# Mutating a minibinder against a Catenulispora protein

The surface this binder covers is made up of a helix, a short strand and the loops around them. It belongs to a putative restriction endonuclease domain-containing protein from Catenulispora, and the binder is a miniprotein of 71 residues. All structures and changes in binding described here are computed, not measured.

Target sequence: MAVSAQERQLFHEFDAELHPNYRAELIAGRIVVSPPPPGSHAEVLAKVTKQLIRDAAVDTEISGHRGLETPFGNFIADLTVAEPGSFAGAPSWGTSAGSLMLVEVTSSAPEDDRETKRCAYAAAGIPIYLLIDRDRRETVLFSQPDVEAQDYRADIRVPFGTDLELPAPFCFVLTDFAPRAG

Starting binder: MARLRKLEVQLETDPDSFPIMASLILDRLDEFIEEIGARVRMTIEIEEDPETGDLTLTARLTYSGDDDDDD

Each mutant is compared with its parent, the best design so far. All mutations are in the binder.

## Arginine 5 to alanine

What happens when arginine 5, in the first strand, is trimmed to alanine? The starting design cannot be placed reliably on the target, so Arg5 has no known partners. Predicted binding is reduced. The mutant's placement is also uncertain, leaving no contacts to explain why.

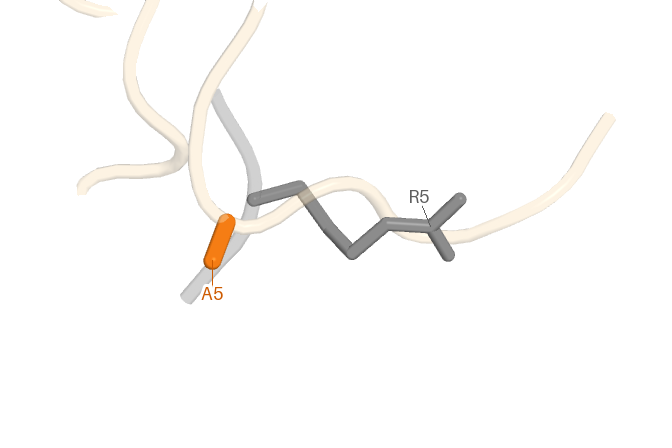
Arginine 5 to alanine, overlaid with the old side chain gray and the new one orange; target residues, blue elsewhere, are too distant to draw. The close-ups each come from a single predicted structure, whose polar contacts are dashed; the text counts only contacts that most of the models share.

## Arginine 5 to phenylalanine

How does an aromatic ring fare in place of the same arginine? Phenylalanine is disfavored by the calculation. Again no dependable binding mode emerges, and the starting design remains the parent.

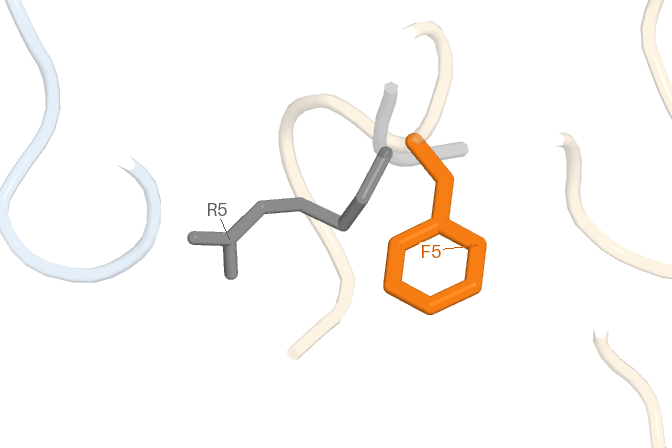
Arginine 5 to phenylalanine in overlay, with no target residue close enough to draw.

## Leucine 24 to methionine

What does changing leucine 24 to methionine do in the binder's helix? Leu24 has no contacts that can be trusted. The mutant is predicted to bind more tightly and becomes the parent. It now takes a defined position, with Met24 against target Leu18. A flexible, unbranched side chain may fit this hydrophobic spot more easily.

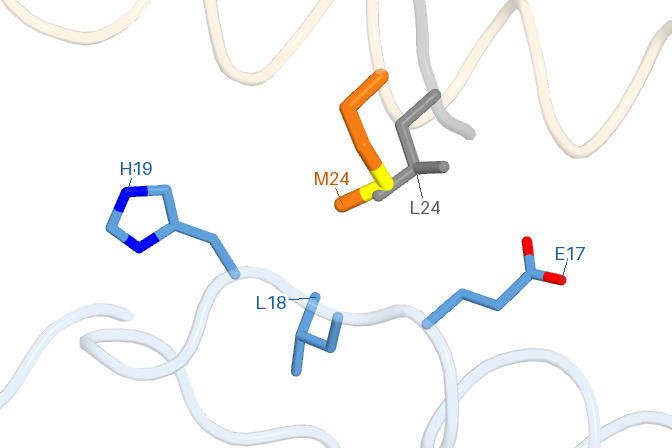
Leucine 24 to methionine, with target Glu17, Leu18 and His19.

## Arginine 5 to histidine

Does changing arginine 5 to histidine matter in this parent? Arg5 makes no lasting contact with the target. The mutation is predicted to be neutral and is not kept. Histidine finds no steady partner either, which probably explains the indifference.

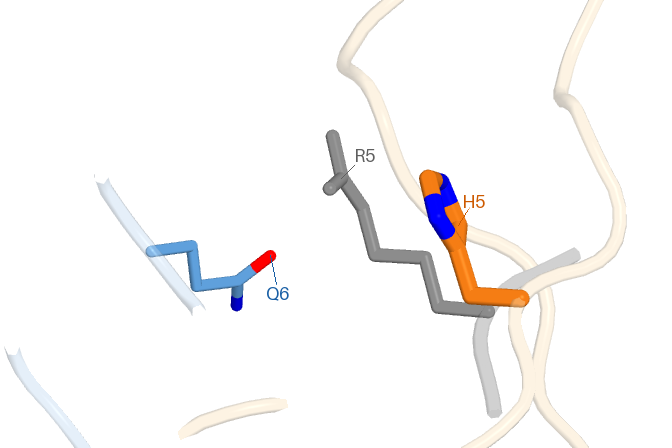
Arginine 5 to histidine, with target Gln6.

## Leucine 11 to phenylalanine and isoleucine 25 to tyrosine

What if both of these aliphatic residues become aromatic? Leu11 in the first strand rests on target Val33, while Ile25 in the helix touches target Phe14 and Val33. Predicted binding is sharply reduced, and the binder loses its defined position. The larger rings may crowd the region around Val33, though neither can be blamed alone.

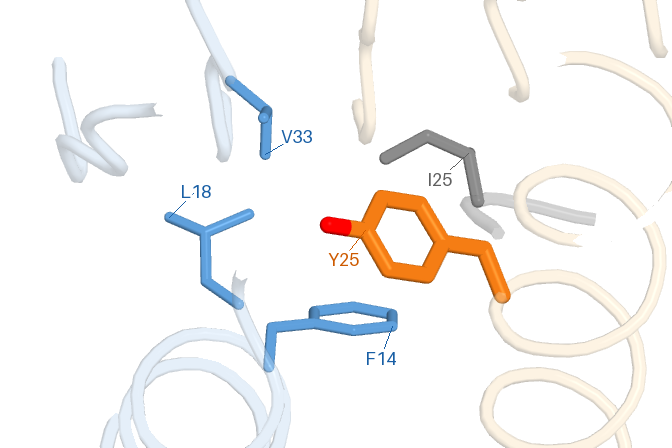
Isoleucine 25 to tyrosine, with target Phe14, Leu18 and Val33.

## Glutamate 8 to glutamine and aspartate 71 to glutamine

What follows when both acids become glutamine? Glu8, in the first strand, lies against target Arg30 and forms a backbone hydrogen bond with target Ile31. Asp71, the binder's last residue, has no steady partner. The pair is strongly disfavored by the calculation, and the mutant cannot be placed reliably. Its location makes position 8 the likelier cause, but the two effects are not separated here.

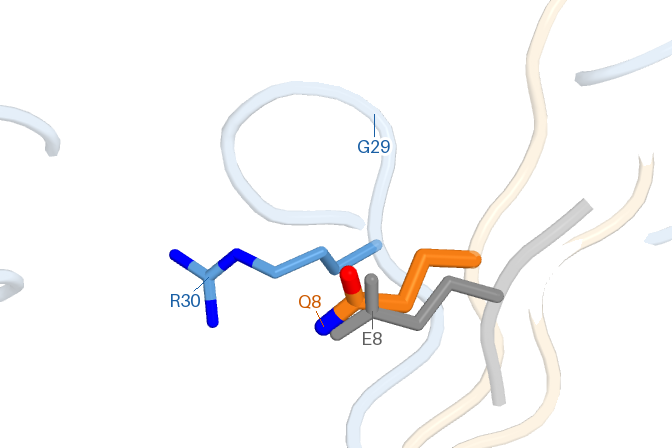
Glutamate 8 to glutamine, with target Gly29 and Arg30.

## Glutamine 10 to glutamate

How does the first strand respond to a negative charge at position 10? Gln10 hydrogen-bonds to target Arg30, and its backbone pairs with target Ile31 and Val33. The mutant is expected to be a weaker binder. Glu10 keeps the pairing, forms a salt bridge with Arg30 and touches target Val32, while binder Met24 shifts from target Leu18 to Phe14. These contacts do not explain the decline: a new salt bridge is no guarantee of a gain.

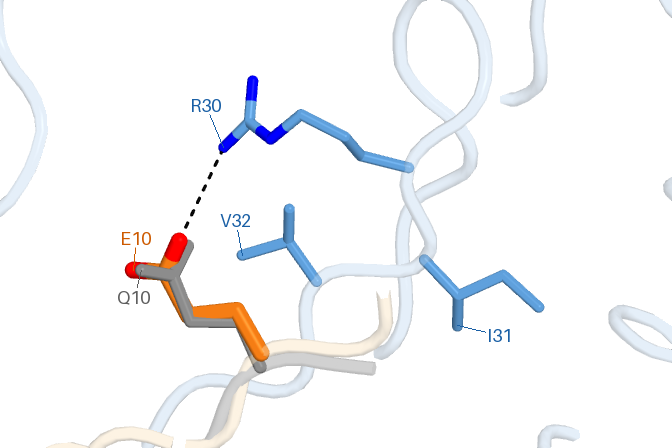
Glutamine 10 to glutamate, with target Arg30, Ile31 and Val32.

## Threonine 13 to alanine

What comes of shortening threonine 13 to alanine at the end of the first strand? Thr13 touches target Tyr22 and hydrogen-bonds to it. Predicted binding is improved, and the mutation is carried forward.

Ala13 still touches the ring, and binder Asp14 gains a hydrogen bond to it. Along the strand, binder Leu7 meets target Ile31 and binder Glu8 adds a backbone bond to target Gly29, although Met24 leaves target Leu18. Removing a branched side chain may let the two strands settle together.

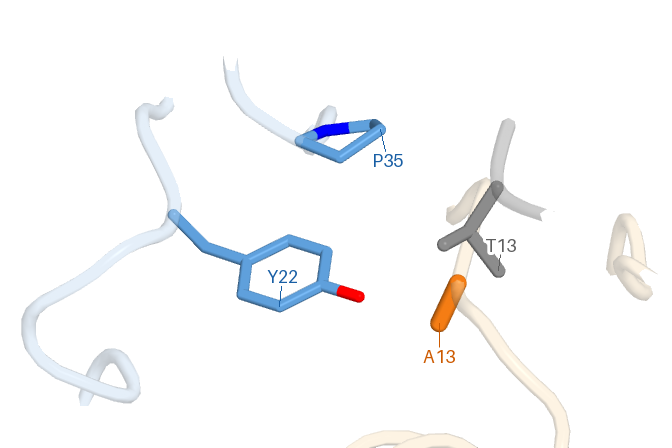
Threonine 13 to alanine, with target Tyr22 and Pro35.

## Aspartate 14 to glutamate

Does the length of this loop acid matter? Asp14 makes both a backbone and a side-chain hydrogen bond with target Tyr22. With glutamate, predicted binding is essentially unchanged, so the parent stays. Glu14 retains only the backbone bond, suggesting that the other contributes little.

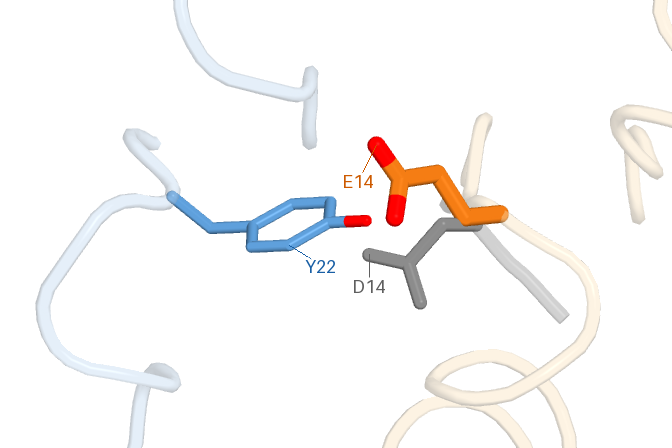
Aspartate 14 to glutamate, with target Tyr22.

## Alanine 13 to valine

What is the effect of enlarging alanine 13 to valine? Ala13 sits against target Tyr22. The mutation is predicted to be strongly deleterious. Val13 still touches the tyrosine, but binder Ser17 no longer does, and a new hydrogen bond from binder Arg5 to the backbone of target Ala2 does not compensate. Valine and threonine both branch next to the backbone and both trail alanine, which suggests that space here is tight.

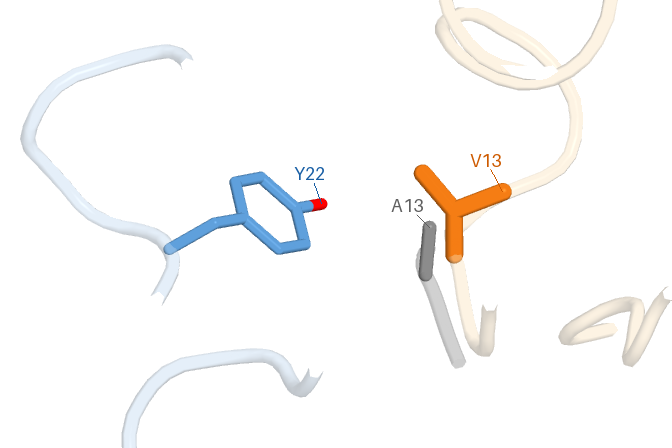
Alanine 13 to valine, with target Tyr22.

## Methionine 24 to tyrosine

How does the helix respond to tyrosine at position 24? In this parent, Met24 lies against target Phe14 and Glu17. The mutant is predicted to bind far more weakly, and its placement becomes uncertain. A bulky, rigid ring probably cannot adapt to the target helix as methionine does.

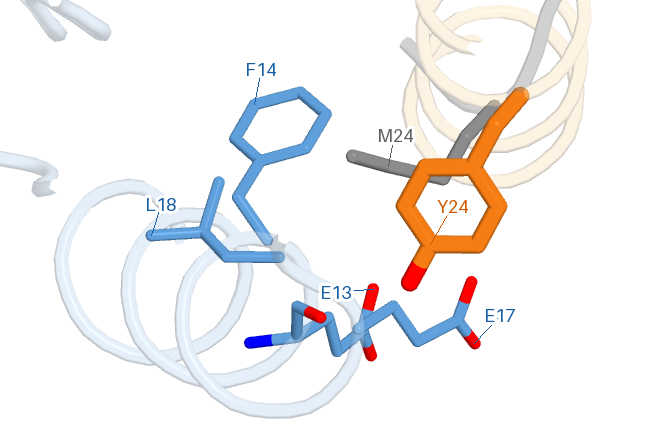
Methionine 24 to tyrosine, laid onto the parent's pose, with target Glu13, Phe14, Glu17 and Leu18.

## Glutamate 8 to histidine

What happens on changing glutamate 8 to histidine? Glu8 now forms a salt bridge with target Arg30 while lying against it, and pairs with the backbone of target Gly29 and Ile31. The mutant is expected to be a much weaker binder. His8 preserves the packing and backbone bonds but loses the salt bridge. Lost attraction may contribute, as may a poor fit of the ring.

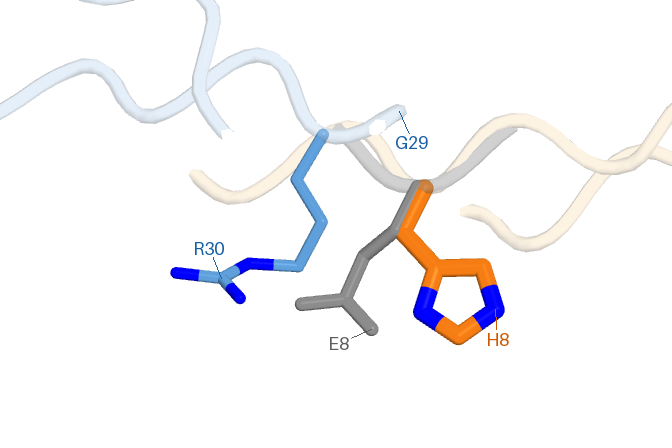
Glutamate 8 to histidine, with target Gly29 and Arg30.

## Glutamine 10 to valine

How does a nonpolar side chain fare at position 10? In this parent, Gln10 makes only its backbone bonds to target Ile31 and Val33. Valine is favored by the calculation and joins the parent. It keeps those bonds and rests on target Val32, while contacts of binder Val9 with target Ile31 and binder Glu12 with target Pro35 lapse. Since glutamate also reaches Val32 without benefit, valine's preference for strands and its nonpolar character may matter more than the contact itself.

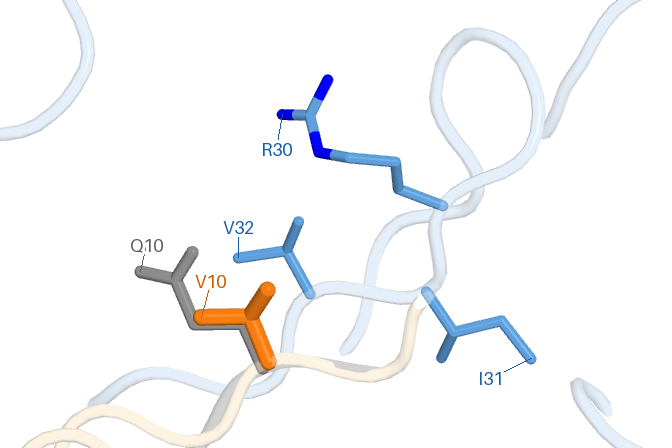
Glutamine 10 to valine, with target Arg30, Ile31 and Val32.

## Arginine 28 to histidine and leucine 29 to valine

What if these helix neighbors are both shortened? Arg28 and Leu29 each touch target Phe14, and Arg28 forms a salt bridge with target Glu17. Predicted binding is greatly reduced, and no trustworthy arrangement remains. Poorer coverage of Phe14 and loss of the charge pair are plausible causes, but neither mutation is tested alone.

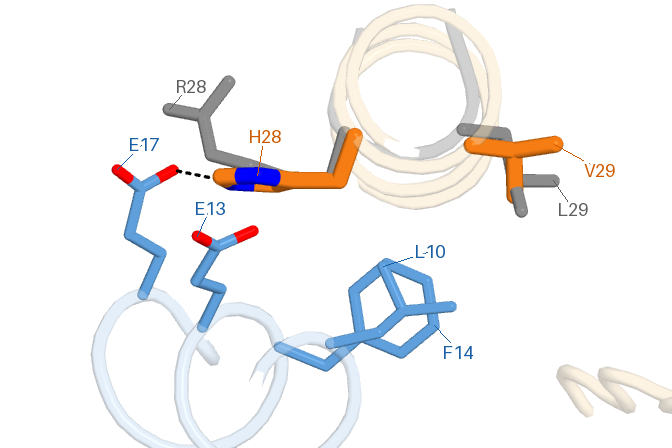
Arginine 28 to histidine and leucine 29 to valine, with target Leu10, Glu13, Phe14 and Glu17.

## Glutamate 8 to glutamine

What does changing glutamate 8 to glutamine do by itself? Glu8 still has its salt bridge and packing with target Arg30 and its backbone bonds to target Gly29 and Ile31. The mutant is predicted to bind more weakly. Gln8, nearly the same shape, keeps everything but the salt bridge, so the charge appears useful in this parent.

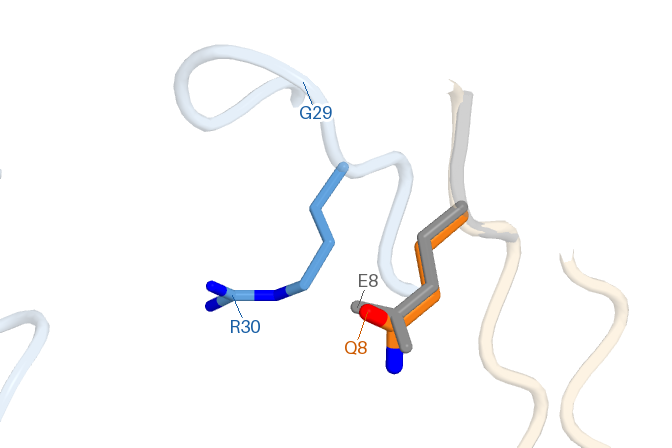
Glutamate 8 to glutamine, with target Gly29 and Arg30.

## Aspartate 67 to proline

Does a proline in the binder's acidic tail make a difference? Asp67 has no persistent contact with the target. The mutation is predicted to be neutral and is left behind. Pro67 has none either, so the tail probably contributes little at this position.

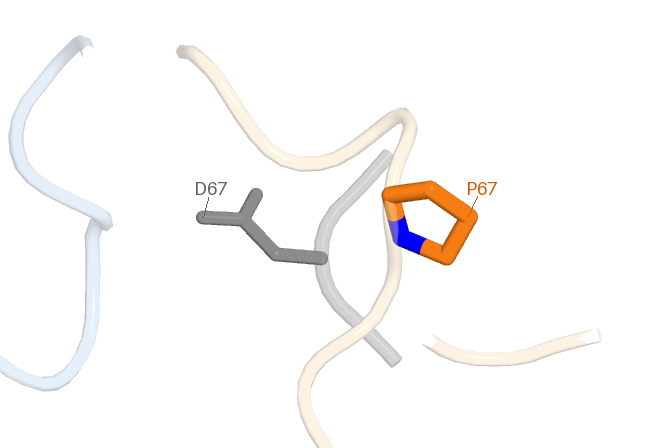
Aspartate 67 to proline in overlay, with no target residue near enough to show.

## Serine 17 to aspartate and aspartate 54 to asparagine

What results from adding one acid and removing another? Ser17, in the helix, touches target Tyr22, while Asp54, in the third strand, has no steady target partner. The pair is predicted to be beneficial, and this mutant becomes the parent.

Asp17 both touches Tyr22 and hydrogen-bonds to it, while Asn54 only grazes target Pro35. Binder Glu12 regains Pro35, but Asp14 loses its side-chain bond to Tyr22, and Val10 and Ile25 leave target Val32 and Val33, respectively. A carboxylate is a good partner for a tyrosine hydroxyl, though the gain cannot be assigned to either mutation alone.

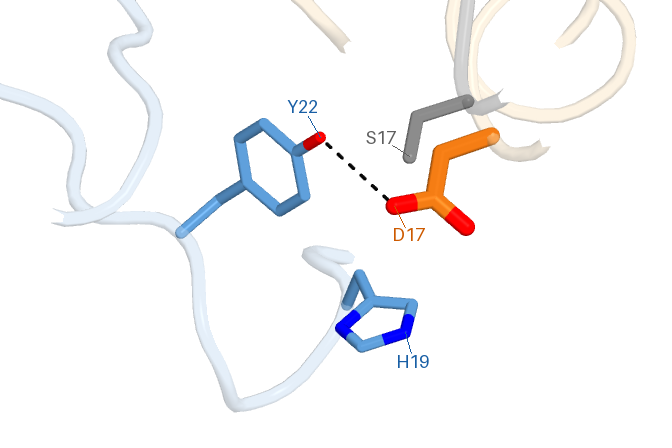
Serine 17 to aspartate, with target His19 and Tyr22.

## Glutamate 8 to glutamine in the new parent

How does glutamine at position 8 fare with Asp17 and Asn54 present? Glu8 has the same contacts with target Gly29, Arg30 and Ile31 as before. Predicted binding is about unchanged, and the parent is retained. Gln8 again loses only the salt bridge. The value of that bridge seems to depend on the rest of the binder, in a way the local contacts do not explain.

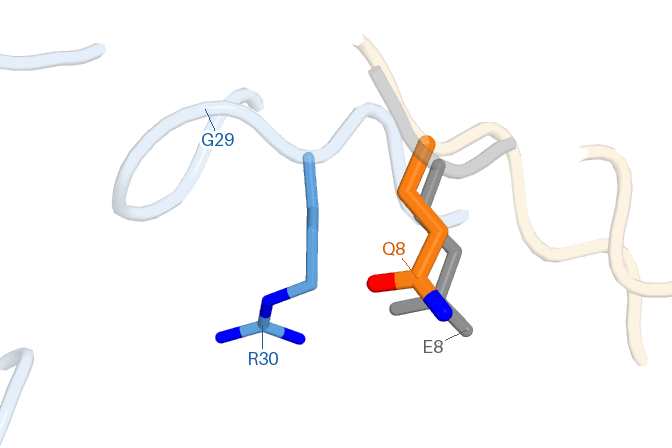
Glutamate 8 to glutamine, beside target Gly29 and Arg30.

## The resulting design

The best design carries leucine 24 to methionine, threonine 13 to alanine, glutamine 10 to valine, serine 17 to aspartate and aspartate 54 to asparagine. It is expected to be a far stronger binder than the start, and its interface is modelled with confidence.

Final binder: MARLRKLEVVLEADPDDFPIMASMILDRLDEFIEEIGARVRMTIEIEEDPETGNLTLTARLTYSGDDDDDD

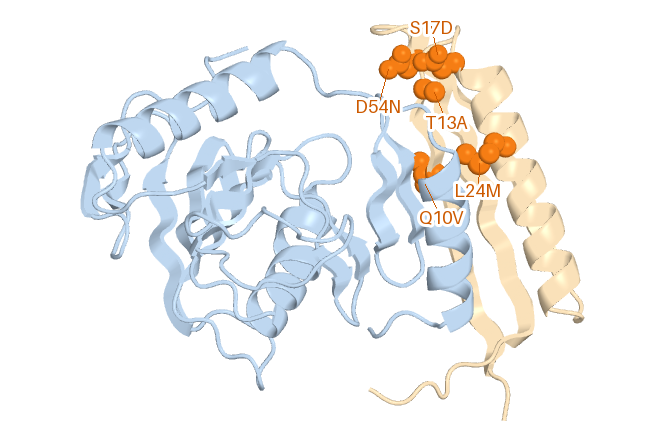
The final complex, with the target pale blue, the binder pale orange and side chains that differ from the start as orange spheres.

## What does this target want from a binder?

The predictions favor a strand whose backbone, at positions 8, 10 and 12, pairs with target Gly29, Ile31 and Val33. Valine is preferred at 10 over glutamine or glutamate. Glutamate is the safest choice at 8, opposite target Arg30, although glutamine matches it in one parent.

Around target Tyr22, they favor a small alanine at 13 and accept either acid at 14. Aspartate at 17 supplies a hydrogen bond, but is tested only alongside Asn54. Binder Met21 also covers target His19 and Tyr22.

On the target helix, they favor surrounding Phe14 with binder Val9, Met24, Ile25, Arg28 and Leu29, with Arg28 also pairing with target Glu17. Binder Phe32 covers target Gln6 and Leu10. Binder Glu31 and Glu35 sit near the like-charged target Glu13, a possible repulsion that remains untested.

The predictions argue against branching at 13, tyrosine at 24 and histidine at 8, and against enlarging 11 and 25 together or shortening 28 and 29 together. The single mutations at 5 and 67, which lack steady target contacts, bring no predicted gain.